# Designing a helical minibinder against a DUF4252 domain-containing protein

The target is a DUF4252 domain-containing protein, possibly represented here by a single domain.

Target sequence: MKRIATIFFCFFVLSSFAQKENFKTFYQSNKDRAEVSLNIPSFFANMFISDEDTDEFGVFLKKSKNYKIMVFNNNMASVQKDFKKFARRNNLKTLVRVKDGKERVTVYFRKTKDRIKEIIVNVHDKSDEMVLLGIKTNLTMDELSAMVEASTKNGSVAVN

Starting binder, 90 residues: SSEAFDAFLERGGRLVLVELARIEDDPEAEEFAEEAAEFIEDVADYFYRRTGDRELADRFLDAAERYVRELRSEGVRRRFLDLIERLRAQ

Folding the sequences together gives this model.
């Protein structure tokens, strides 16, 4: 009786933990809705980075482990609604929100214990493409803050 | 341009397989093989969806197969050959 109850409890706990979704789950479930869906191994990170950008942006990208890029040309309002549900359901924190005319950029992060495990960039233009960029990482909050500050100093990102 | 992006993706497919062959005996090879397989699948899917006539995707997969056949591990080689055949059947 107690051994059976212990087994069920452990299975229930594992099931509850497994229900928390990372961006990989959203990516796999929604890749057929995207014009472009690409998982880019960290091996390629340096191939996408200009040598001229290595001080601030390059350091940020080199600490990244994996990139999942999605570009949507159709049903963008529906995809955005589904992504916002995903963000709420999984308790993603908002790091930055920026409005620049029609374009809206929201940067989310997932923190597990003392580490930032994911950064998700949501770029949405009402009449243009929607872009999602999921970055798998393992940063401290201090490291993330330093990277954001370096980006802002260079004039690449406006932080509110 | 679209042509430059397509050329990059085709080169990327070869590069991940060359790297896999280089590190094939290393402890990290299995995790890298998973990343390489996902990349190849995503590129093939992109080319199929963009062209609609399979030509670009099949060319990409044919090139990838040549590199897969150079892998030393029979298990890894079979895994990637099976992946390529599955992608061709789409």
């Amino acid at each position: 009786m107690k051994r059976i109850a212990t087994i069920f409890f452990c299975f229930f706990v594992l099931s509850s933990f497994a229900q928390k979704e990372n961006f990989k789950t959203f990516y796999q479930s929604n890749k057929d809705r995207a014009e472009v869906s690409l998982n880019i191994p960290s091996f390629f990170a340096n191939m996408f980075i200009s040598d001229e950008d290595t001080d601030e942006f390059g350091v940020f990208l080199k600490k990244s482990k994996n990139y999942k890029i999605m570009v949507f040309n159709n049903n963008m309002a529906s995809v955005q609604k589904d992504f916002k549900k995903f963000a709420r359901r999984n308790n993603l924190k908002t790091l930055v929100r920026v409005k620049d005319g029609k374009e809206r950029v929201t940067v989310y992060f997932r923190k597990t214990k003392d580490r930032i495990k994911e950064i998700i960039v949501n770029v949405h233009d009402k009449s243009d493409e929607m872009v999602l960029l999921g970055i798998k990482t393992n940063l401290t909050m201090d490291e993330l803050s330093a990277m954001v500050e370096a980006s802002t100093k260079n004039g690449s990102v406006a932080v509110n | 341009s679209s042509e430059a992006f397509d050329a990059f993706l085709e080169r990327g497919g070869r590069l991940v397989l060359v790297e896999l062959a280089r590190i094939e005996d290393d402890p990290e090879a299995e995790e890298f093989a998973e990343e390489a397989a996902e990349f190849i699948e995503d590129v093939a899917d992109y080319f199929y969806r963009r062209t609609g006539d399979r030509e670009l995707a099949d060319r990409f997969l044919d090139a990838a197969e040549r590199y897969v056949r150079e892998l030393r591990s029979e298990g890894v080689r079979r895994r990637f050959l099976d992946l390529i055949e599955r992608l061709r059947a789409q």

The target's site spans a helix bearing Y27, Q28 and K31, a strand running from E35 to P41, neighboring K65, N66 and K68, and a hydrophobic helical patch around F43, F44 and M47. The binder faces it with helices 1 and 2.

Every structure and binding effect described here is computed, not measured. Each trial mutates the template, meaning the best binder so far.

## Trial 1: F to L at position 32, F to I at 39, D to E at 42

What happens when helix 2 trades two rings for aliphatic side chains and lengthens an acid?

Prediction: The modelled interface deteriorates sharply. In the template, F32 rests on target F43, and F39 on target P41 and F44. Binder D42 hydrogen-bonds to target Y27 and the N39 backbone and forms a salt bridge with K31. The variant has no reliable pose, perhaps because a longer acid fits this network poorly, though any of the mutations could be responsible.

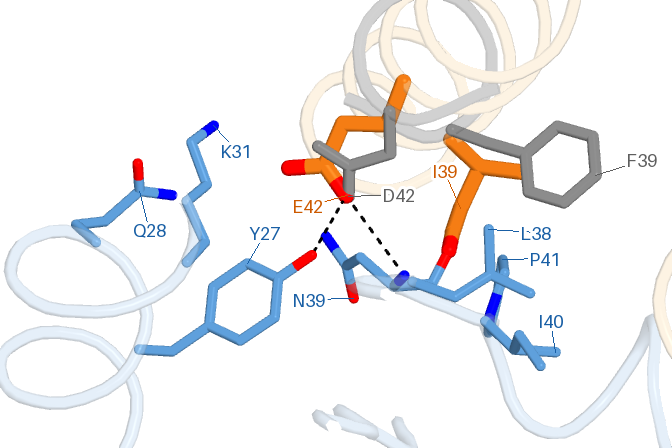
D to E at 42 and F to I at 39 near target Y27, K31 and P41, with old side chains gray, new ones orange and target residues blue. Dashes in these pictures mark polar contacts in a single prediction; a bond that most other predictions lack is treated as absent in the text.

## Trial 2: F to Y at position 8, E to L at 19, E to Q at 35

How does the binder fare with an added hydroxyl and two fewer charges?

Prediction: Predicted binding is reduced, and the pose becomes uncertain. Template F8 and E19 lie against target F48 and F43 respectively, while E35 hydrogen-bonds to target N39 and N66. Glutamine may be a weaker partner for those amides, but its effect is not isolated.

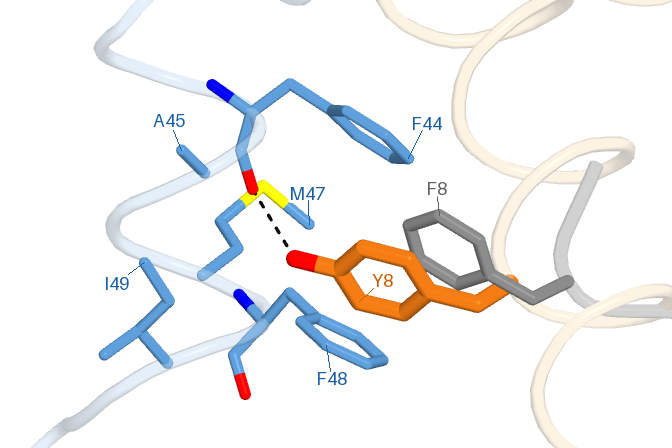
F to Y at 8 near target F44, M47 and F48.

## Trial 3: G to V at position 12

What does a branched side chain do here in helix 1?

Prediction: The modelled interface deteriorates. Binder G12 only grazes target F44, and the valine variant cannot be placed with confidence. Valine may be too bulky so close to the backbone.

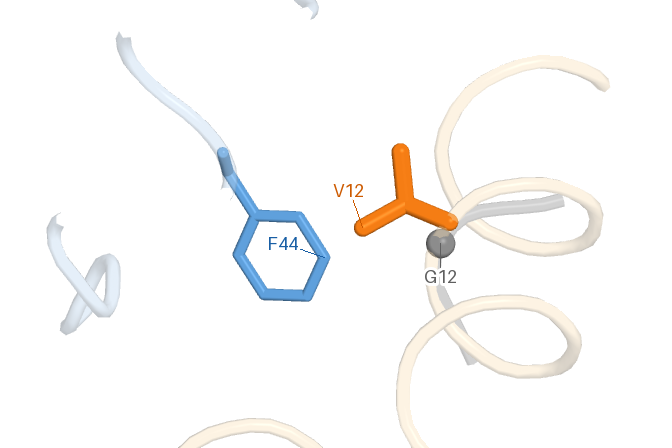
G to V at 12 beside target F44.

## Trial 4: E to N at position 31, F to D at 32, V to I at 76

What follows from two polar replacements in helix 2 and a larger residue in helix 4?

Prediction: The modelled interface improves, and this becomes the template. Binder D32 lies against target F43, as the phenylalanine did, while positions 31 and 76 make no lasting contact before or after. Elsewhere, binder F5 gains packing with target V36, L9 with L38, and E19 with M47. Helix 1 may sit better, but no single mutation can take the credit.

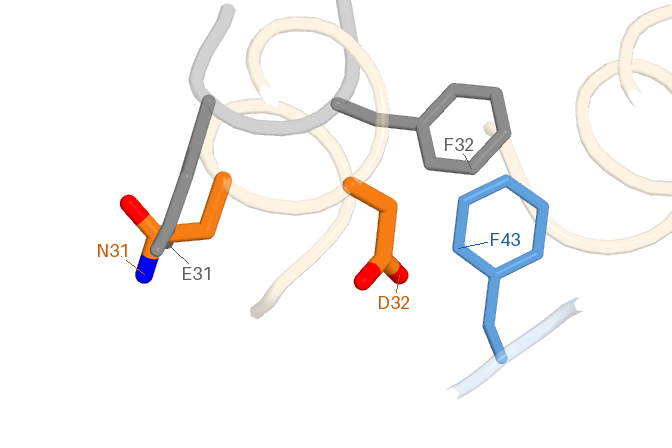
F to D at 32 and E to N at 31, with target F43.

## Trial 5: L to N at position 15, E to K at 19, A to R at 36

How do an amide and two positive charges fare across helices 1 and 2?

Prediction: Predicted binding is greatly reduced, with no dependable pose. In the template, L15 meets target F44, E19 meets F43 and M47, and A36 meets F43. Asparagine offers less nonpolar surface, and arginine may crowd a space that suits alanine.

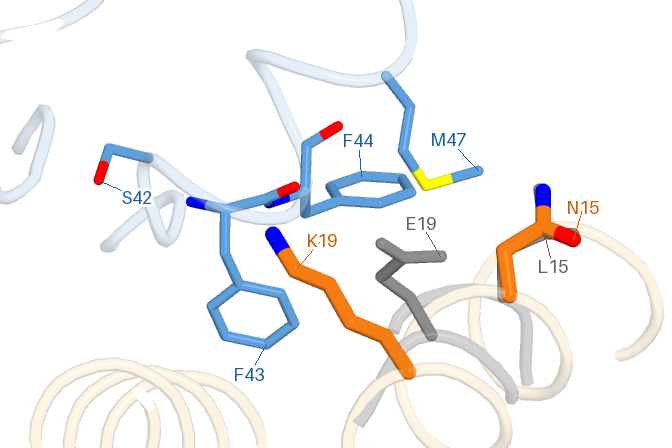
E to K at 19 and L to N at 15, overlaid on the template's pose near target F43, F44 and M47.

## Trial 6: L to I at position 9

Does exchanging isomers in helix 1 matter?

Prediction: The modelled interface deteriorates. Binder L9 sits against target L38, whereas I9 only brushes it. Both are hydrophobic, so shape is the likely cause: leucine branches farther from the backbone and may reach the strand more easily.

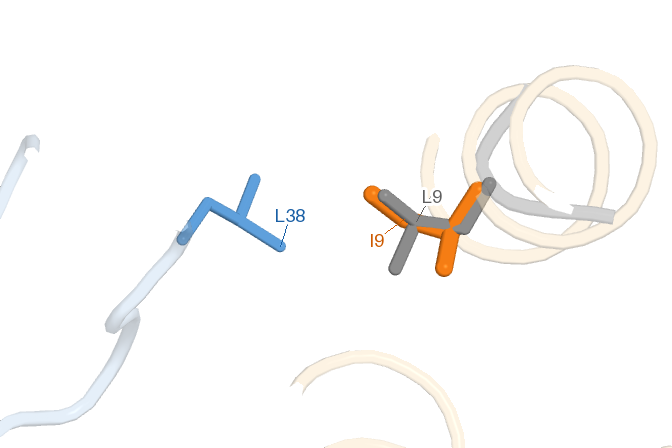
L to I at 9 beside target L38.

## Trial 7: G to S at position 12

What does a small polar side chain do at this helix 1 position?

Prediction: Predicted binding is greatly improved, and the serine is carried forward. Binder S12 packs against target F44, which glycine hardly reaches. Given the valine result, the space seems to suit a small, unbranched residue. Serine may also steady the helix relative to glycine.

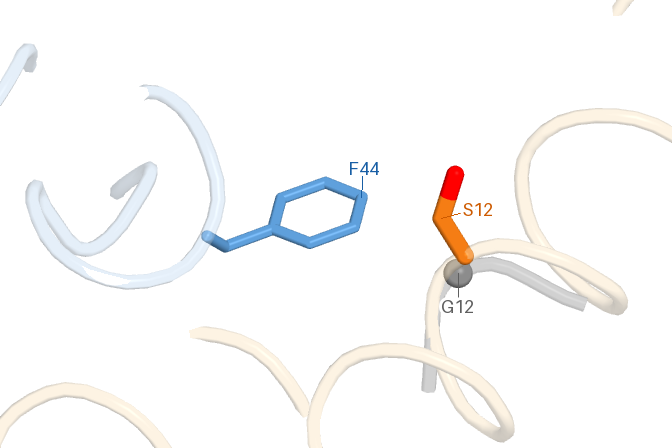
G to S at 12 beside target F44.

## Trial 8: F to M at position 5, V to T at 16, A to R at 36

What is the effect of two helix 1 replacements alongside arginine in helix 2?

Prediction: The modelled interface deteriorates severely, leaving no trustworthy pose. Template F5 contacts target V36, V16 contacts F43 and F44, and A36 contacts F43. Threonine brings a hydroxyl to a nonpolar patch. Arginine at 36 is shared with trial 5, which makes it suspect without proving it responsible.

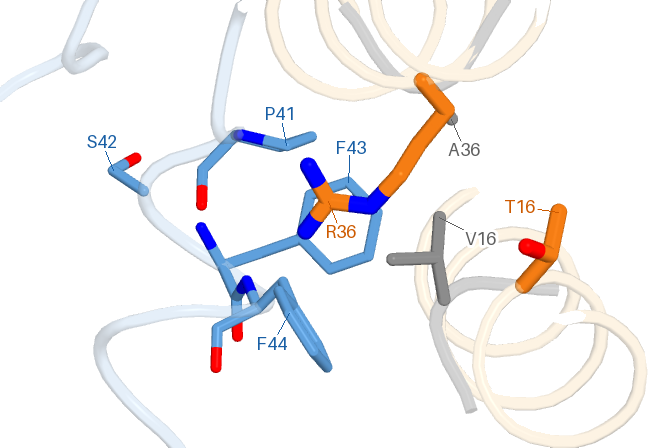
V to T at 16 and A to R at 36, overlaid on the template's pose near target P41, F43 and F44.

## Trial 9: L to N at position 15, A to V at 36, E to Y at 38

What if helix 2 gains bulk while helix 1 gains an amide?

Prediction: Predicted binding is strongly reduced, and no pose is convincing. Template L15 and A36 touch target F44 and F43 respectively. Binder E38 lies on target N39 and forms a salt bridge with K68, which tyrosine cannot do. Crowding at 36 and polarity at 15 are also plausible causes.

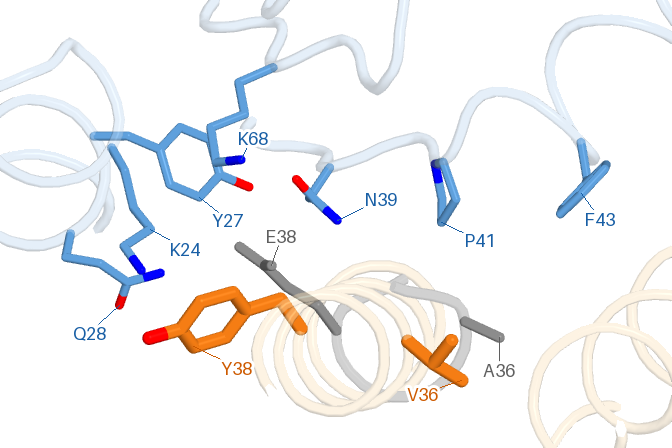
E to Y at 38 and A to V at 36 near target N39, F43 and K68.

## Trial 10: D to Q at position 45, R to H at 49, Y to E at 67

How does the binder respond to altered charges late in helix 2 and in helix 3?

Prediction: The modelled interface improves, giving a new template. Binder D45 only skims target K31, and R49 skims K31, A34, E35 and S37. Their replacements make no persistent contact, nor does either residue at 67. However, binder R50 now hydrogen-bonds to the backbone of target D32 and A34. Removing the neighboring arginine may let it settle there, though the mutations are not tested apart.

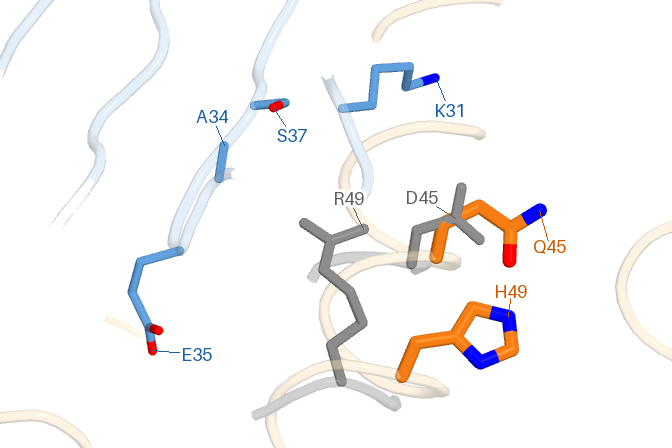
R to H at 49 and D to Q at 45 near target K31, A34, E35 and S37.

## Trial 11: V to A at position 16, E to K at 19, V to I at 43

What comes of a smaller residue and a charge reversal in helix 1, plus extra bulk in helix 2?

Prediction: Predicted binding is essentially unchanged, so the template stays. Binder A16 keeps target F44 but loses F43, while F39 gains target I40 and F44, possibly compensating. Binder position 43 still only grazes target L38. K19 covers target F43 and M47 as glutamate does, suggesting that the carbon chain matters more than the charge.

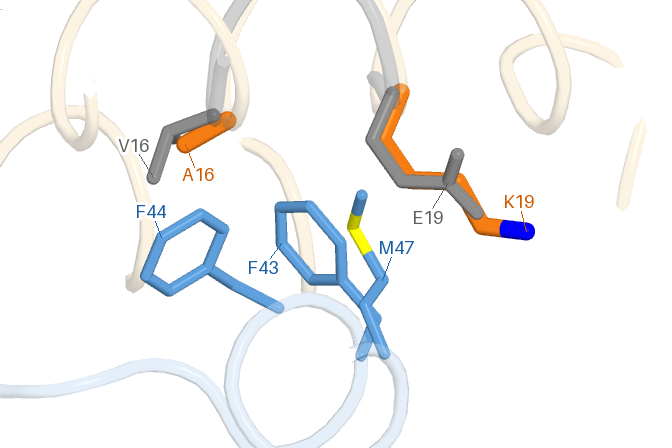
E to K at 19 and V to A at 16 near target F43, F44 and M47.

## Trial 12: L to I at position 15, E to M at 38, R to S at 50

What happens when an isomer swap in helix 1 accompanies two neutral replacements in helix 2?

Prediction: The modelled interface holds about level, and the template is retained. Binder I15 packs against target F44 and M47, where leucine now only brushes F44. M38 keeps target N39 but gives up the Q28 hydrogen bond and K68 salt bridge. S50 bonds to the backbone of target E35 instead of D32 and A34. Binder L20 loses target F43, and binder F39 and the E35 backbone lose target N39. Gains and losses may cancel.

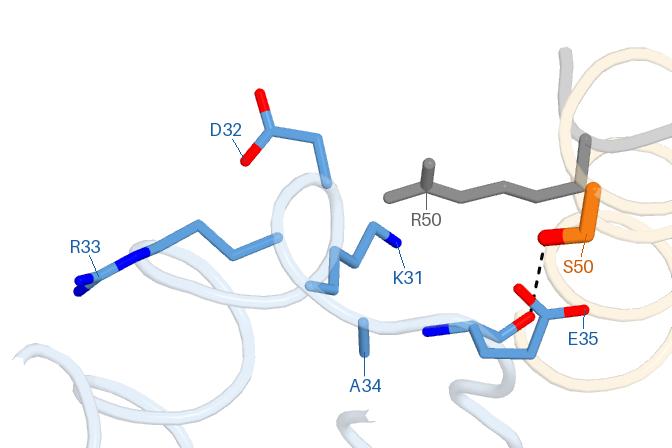
R to S at 50 near target D32, A34 and E35.

## Trial 13: E to L at position 19, E to A at 38, V to I at 43

How does the binder fare with three mutations toward greater hydrophobicity?

Prediction: Predicted binding is sharply reduced. Binder L19 adds target F44 to its contacts, L15 gains F44 and M47, and I43 remains marginal. But A38 loses the bonds to target Q28 and K68, and binder E35 loses its hydrogen bonds to N39 and N66, gaining one to the S42 backbone. Since trial 12 tolerates losing the bonds at 38, the disruption at 35 may matter more.

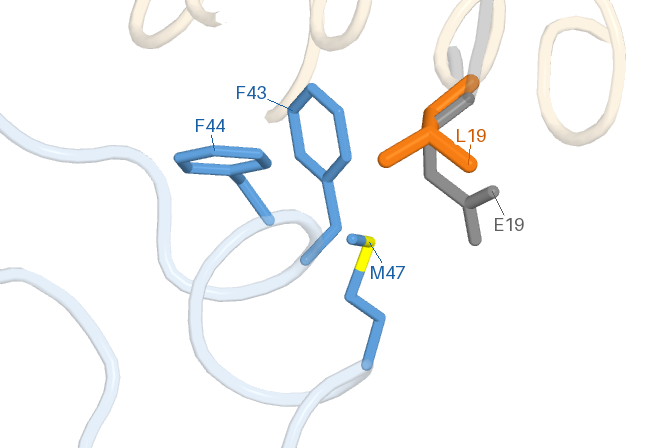
E to L at 19 near target F43, F44 and M47.

## Trial 14: N to E at position 31

What does restoring this original helix 2 glutamate do?

Prediction: Predicted binding is about the same, and N31 stays. The asparagine has no stable partner, whereas binder E31 forms salt bridges with target K65 and K136. Exposed charge pairs may gain little over contact with water.

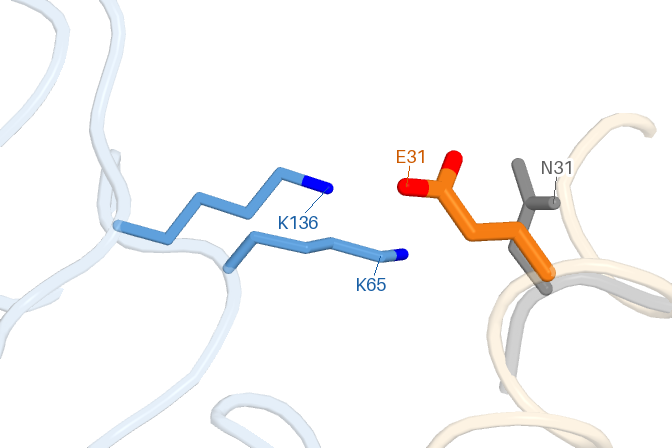
N to E at 31 with target K65 and K136.

## Trial 15: D to V at position 32, D to N at 42, R to N at 50

What follows from neutralizing three charges along helix 2?

Prediction: The modelled interface deteriorates greatly, and the binder's placement is unresolved. Template D32 touches target F43, R50 bonds to the target backbone, and D42 links target Y27, K31 and N39. Asparagine at 42 cannot keep the K31 salt bridge, a plausible but unisolated cause.

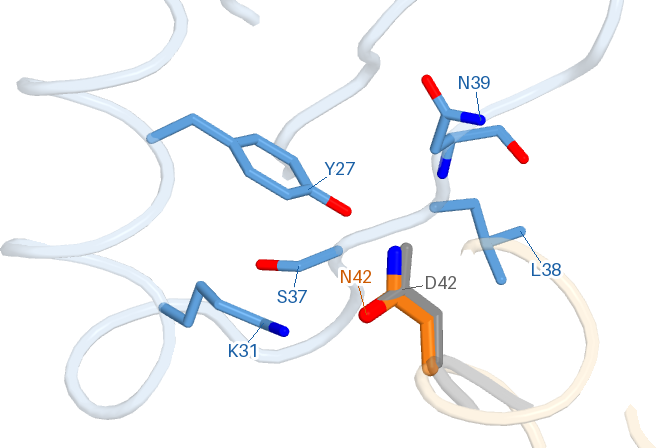
D to N at 42, overlaid on the template's pose near target Y27, K31 and N39.

## Trial 16: E to S at position 19, D to N at 32, E to Q at 35

What if three acids across helices 1 and 2 become neutral but remain polar?

Prediction: Predicted binding is heavily reduced. Binder S19 keeps target F43 but no longer reaches M47, and N32 stays against F43. Q35 still lies on target P41 and N66 but loses the hydrogen bonds to N39 and N66. As in trial 13, their loss accompanies a large decline, although the shorter residue at 19 may contribute.

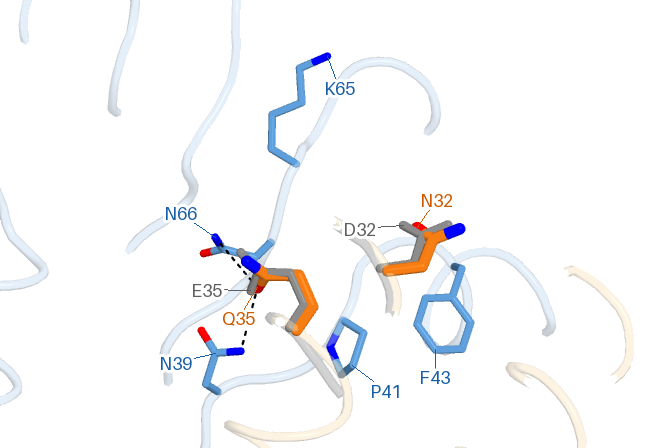
E to Q at 35 and D to N at 32 near target N39, P41, F43 and N66.

## Trial 17: Q to D at position 45

What is the effect of returning this helix 2 position to aspartate?

Prediction: Predicted binding is effectively unchanged, so Q45 remains. Binder D45 forms a salt bridge with target K31, where glutamine has no lasting contact. That lysine already pairs with binder D42 in the template, so another acid may add little.

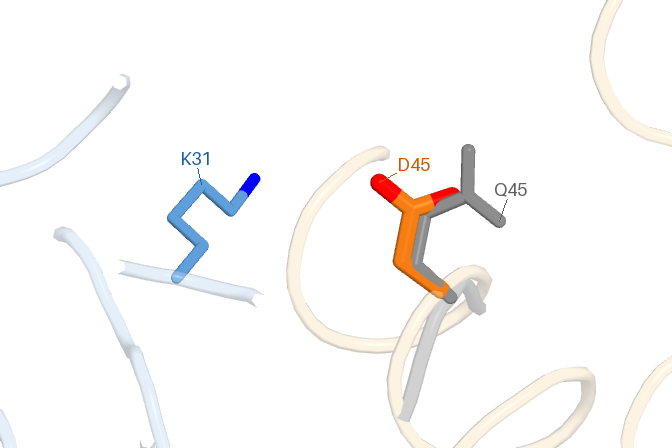
Q to D at 45 beside target K31.

## The final design

The best design is the template from trial 10, which also carries the mutations of trials 4 and 7. Its interface is modelled with confidence, and predicted binding is greatly improved over the start.

Final binder: SSEAFDAFLERSGRLVLVELARIEDDPEAENDAEEAAEFIEDVAQYFYHRTGDRELADRFLDAAEREVRELRSEGIRRRFLDLIERLRAQ

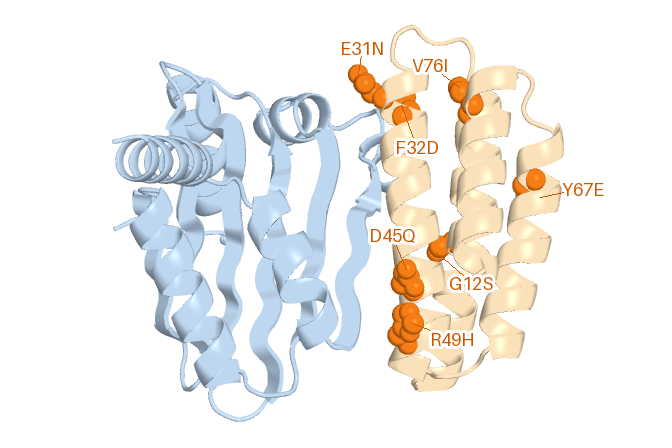
The final complex, with the target pale blue, the binder pale orange and side chains that differ from the start as orange spheres.

## What this target wants from a binder

The predictions favor a close fit along helix 1. The clearest evidence supports leucine at 9 against target L38 and small serine at 12 against target F44. Binder F5 covers target V36, while V16, E19, L20, I23, D32 and A36 surround target F43. Position 19 appears to suit a long side chain of either charge.

On helix 2, the predictions favor keeping E35 hydrogen-bonded to target N39 and N66, and D42 engaged with target Y27, K31 and the N39 backbone, with F39 against P41. This evidence comes from combined mutations. Binder E38 and R50 add polar contacts but seem replaceable in some combinations.

The predictions argue against isoleucine at 9 and valine at 12 and, less directly, against asparagine at 15, residues larger than alanine at 36, and replacing the acids at 35 or 42. Extra salt bridges from 31 or 45 bring no clear predicted gain.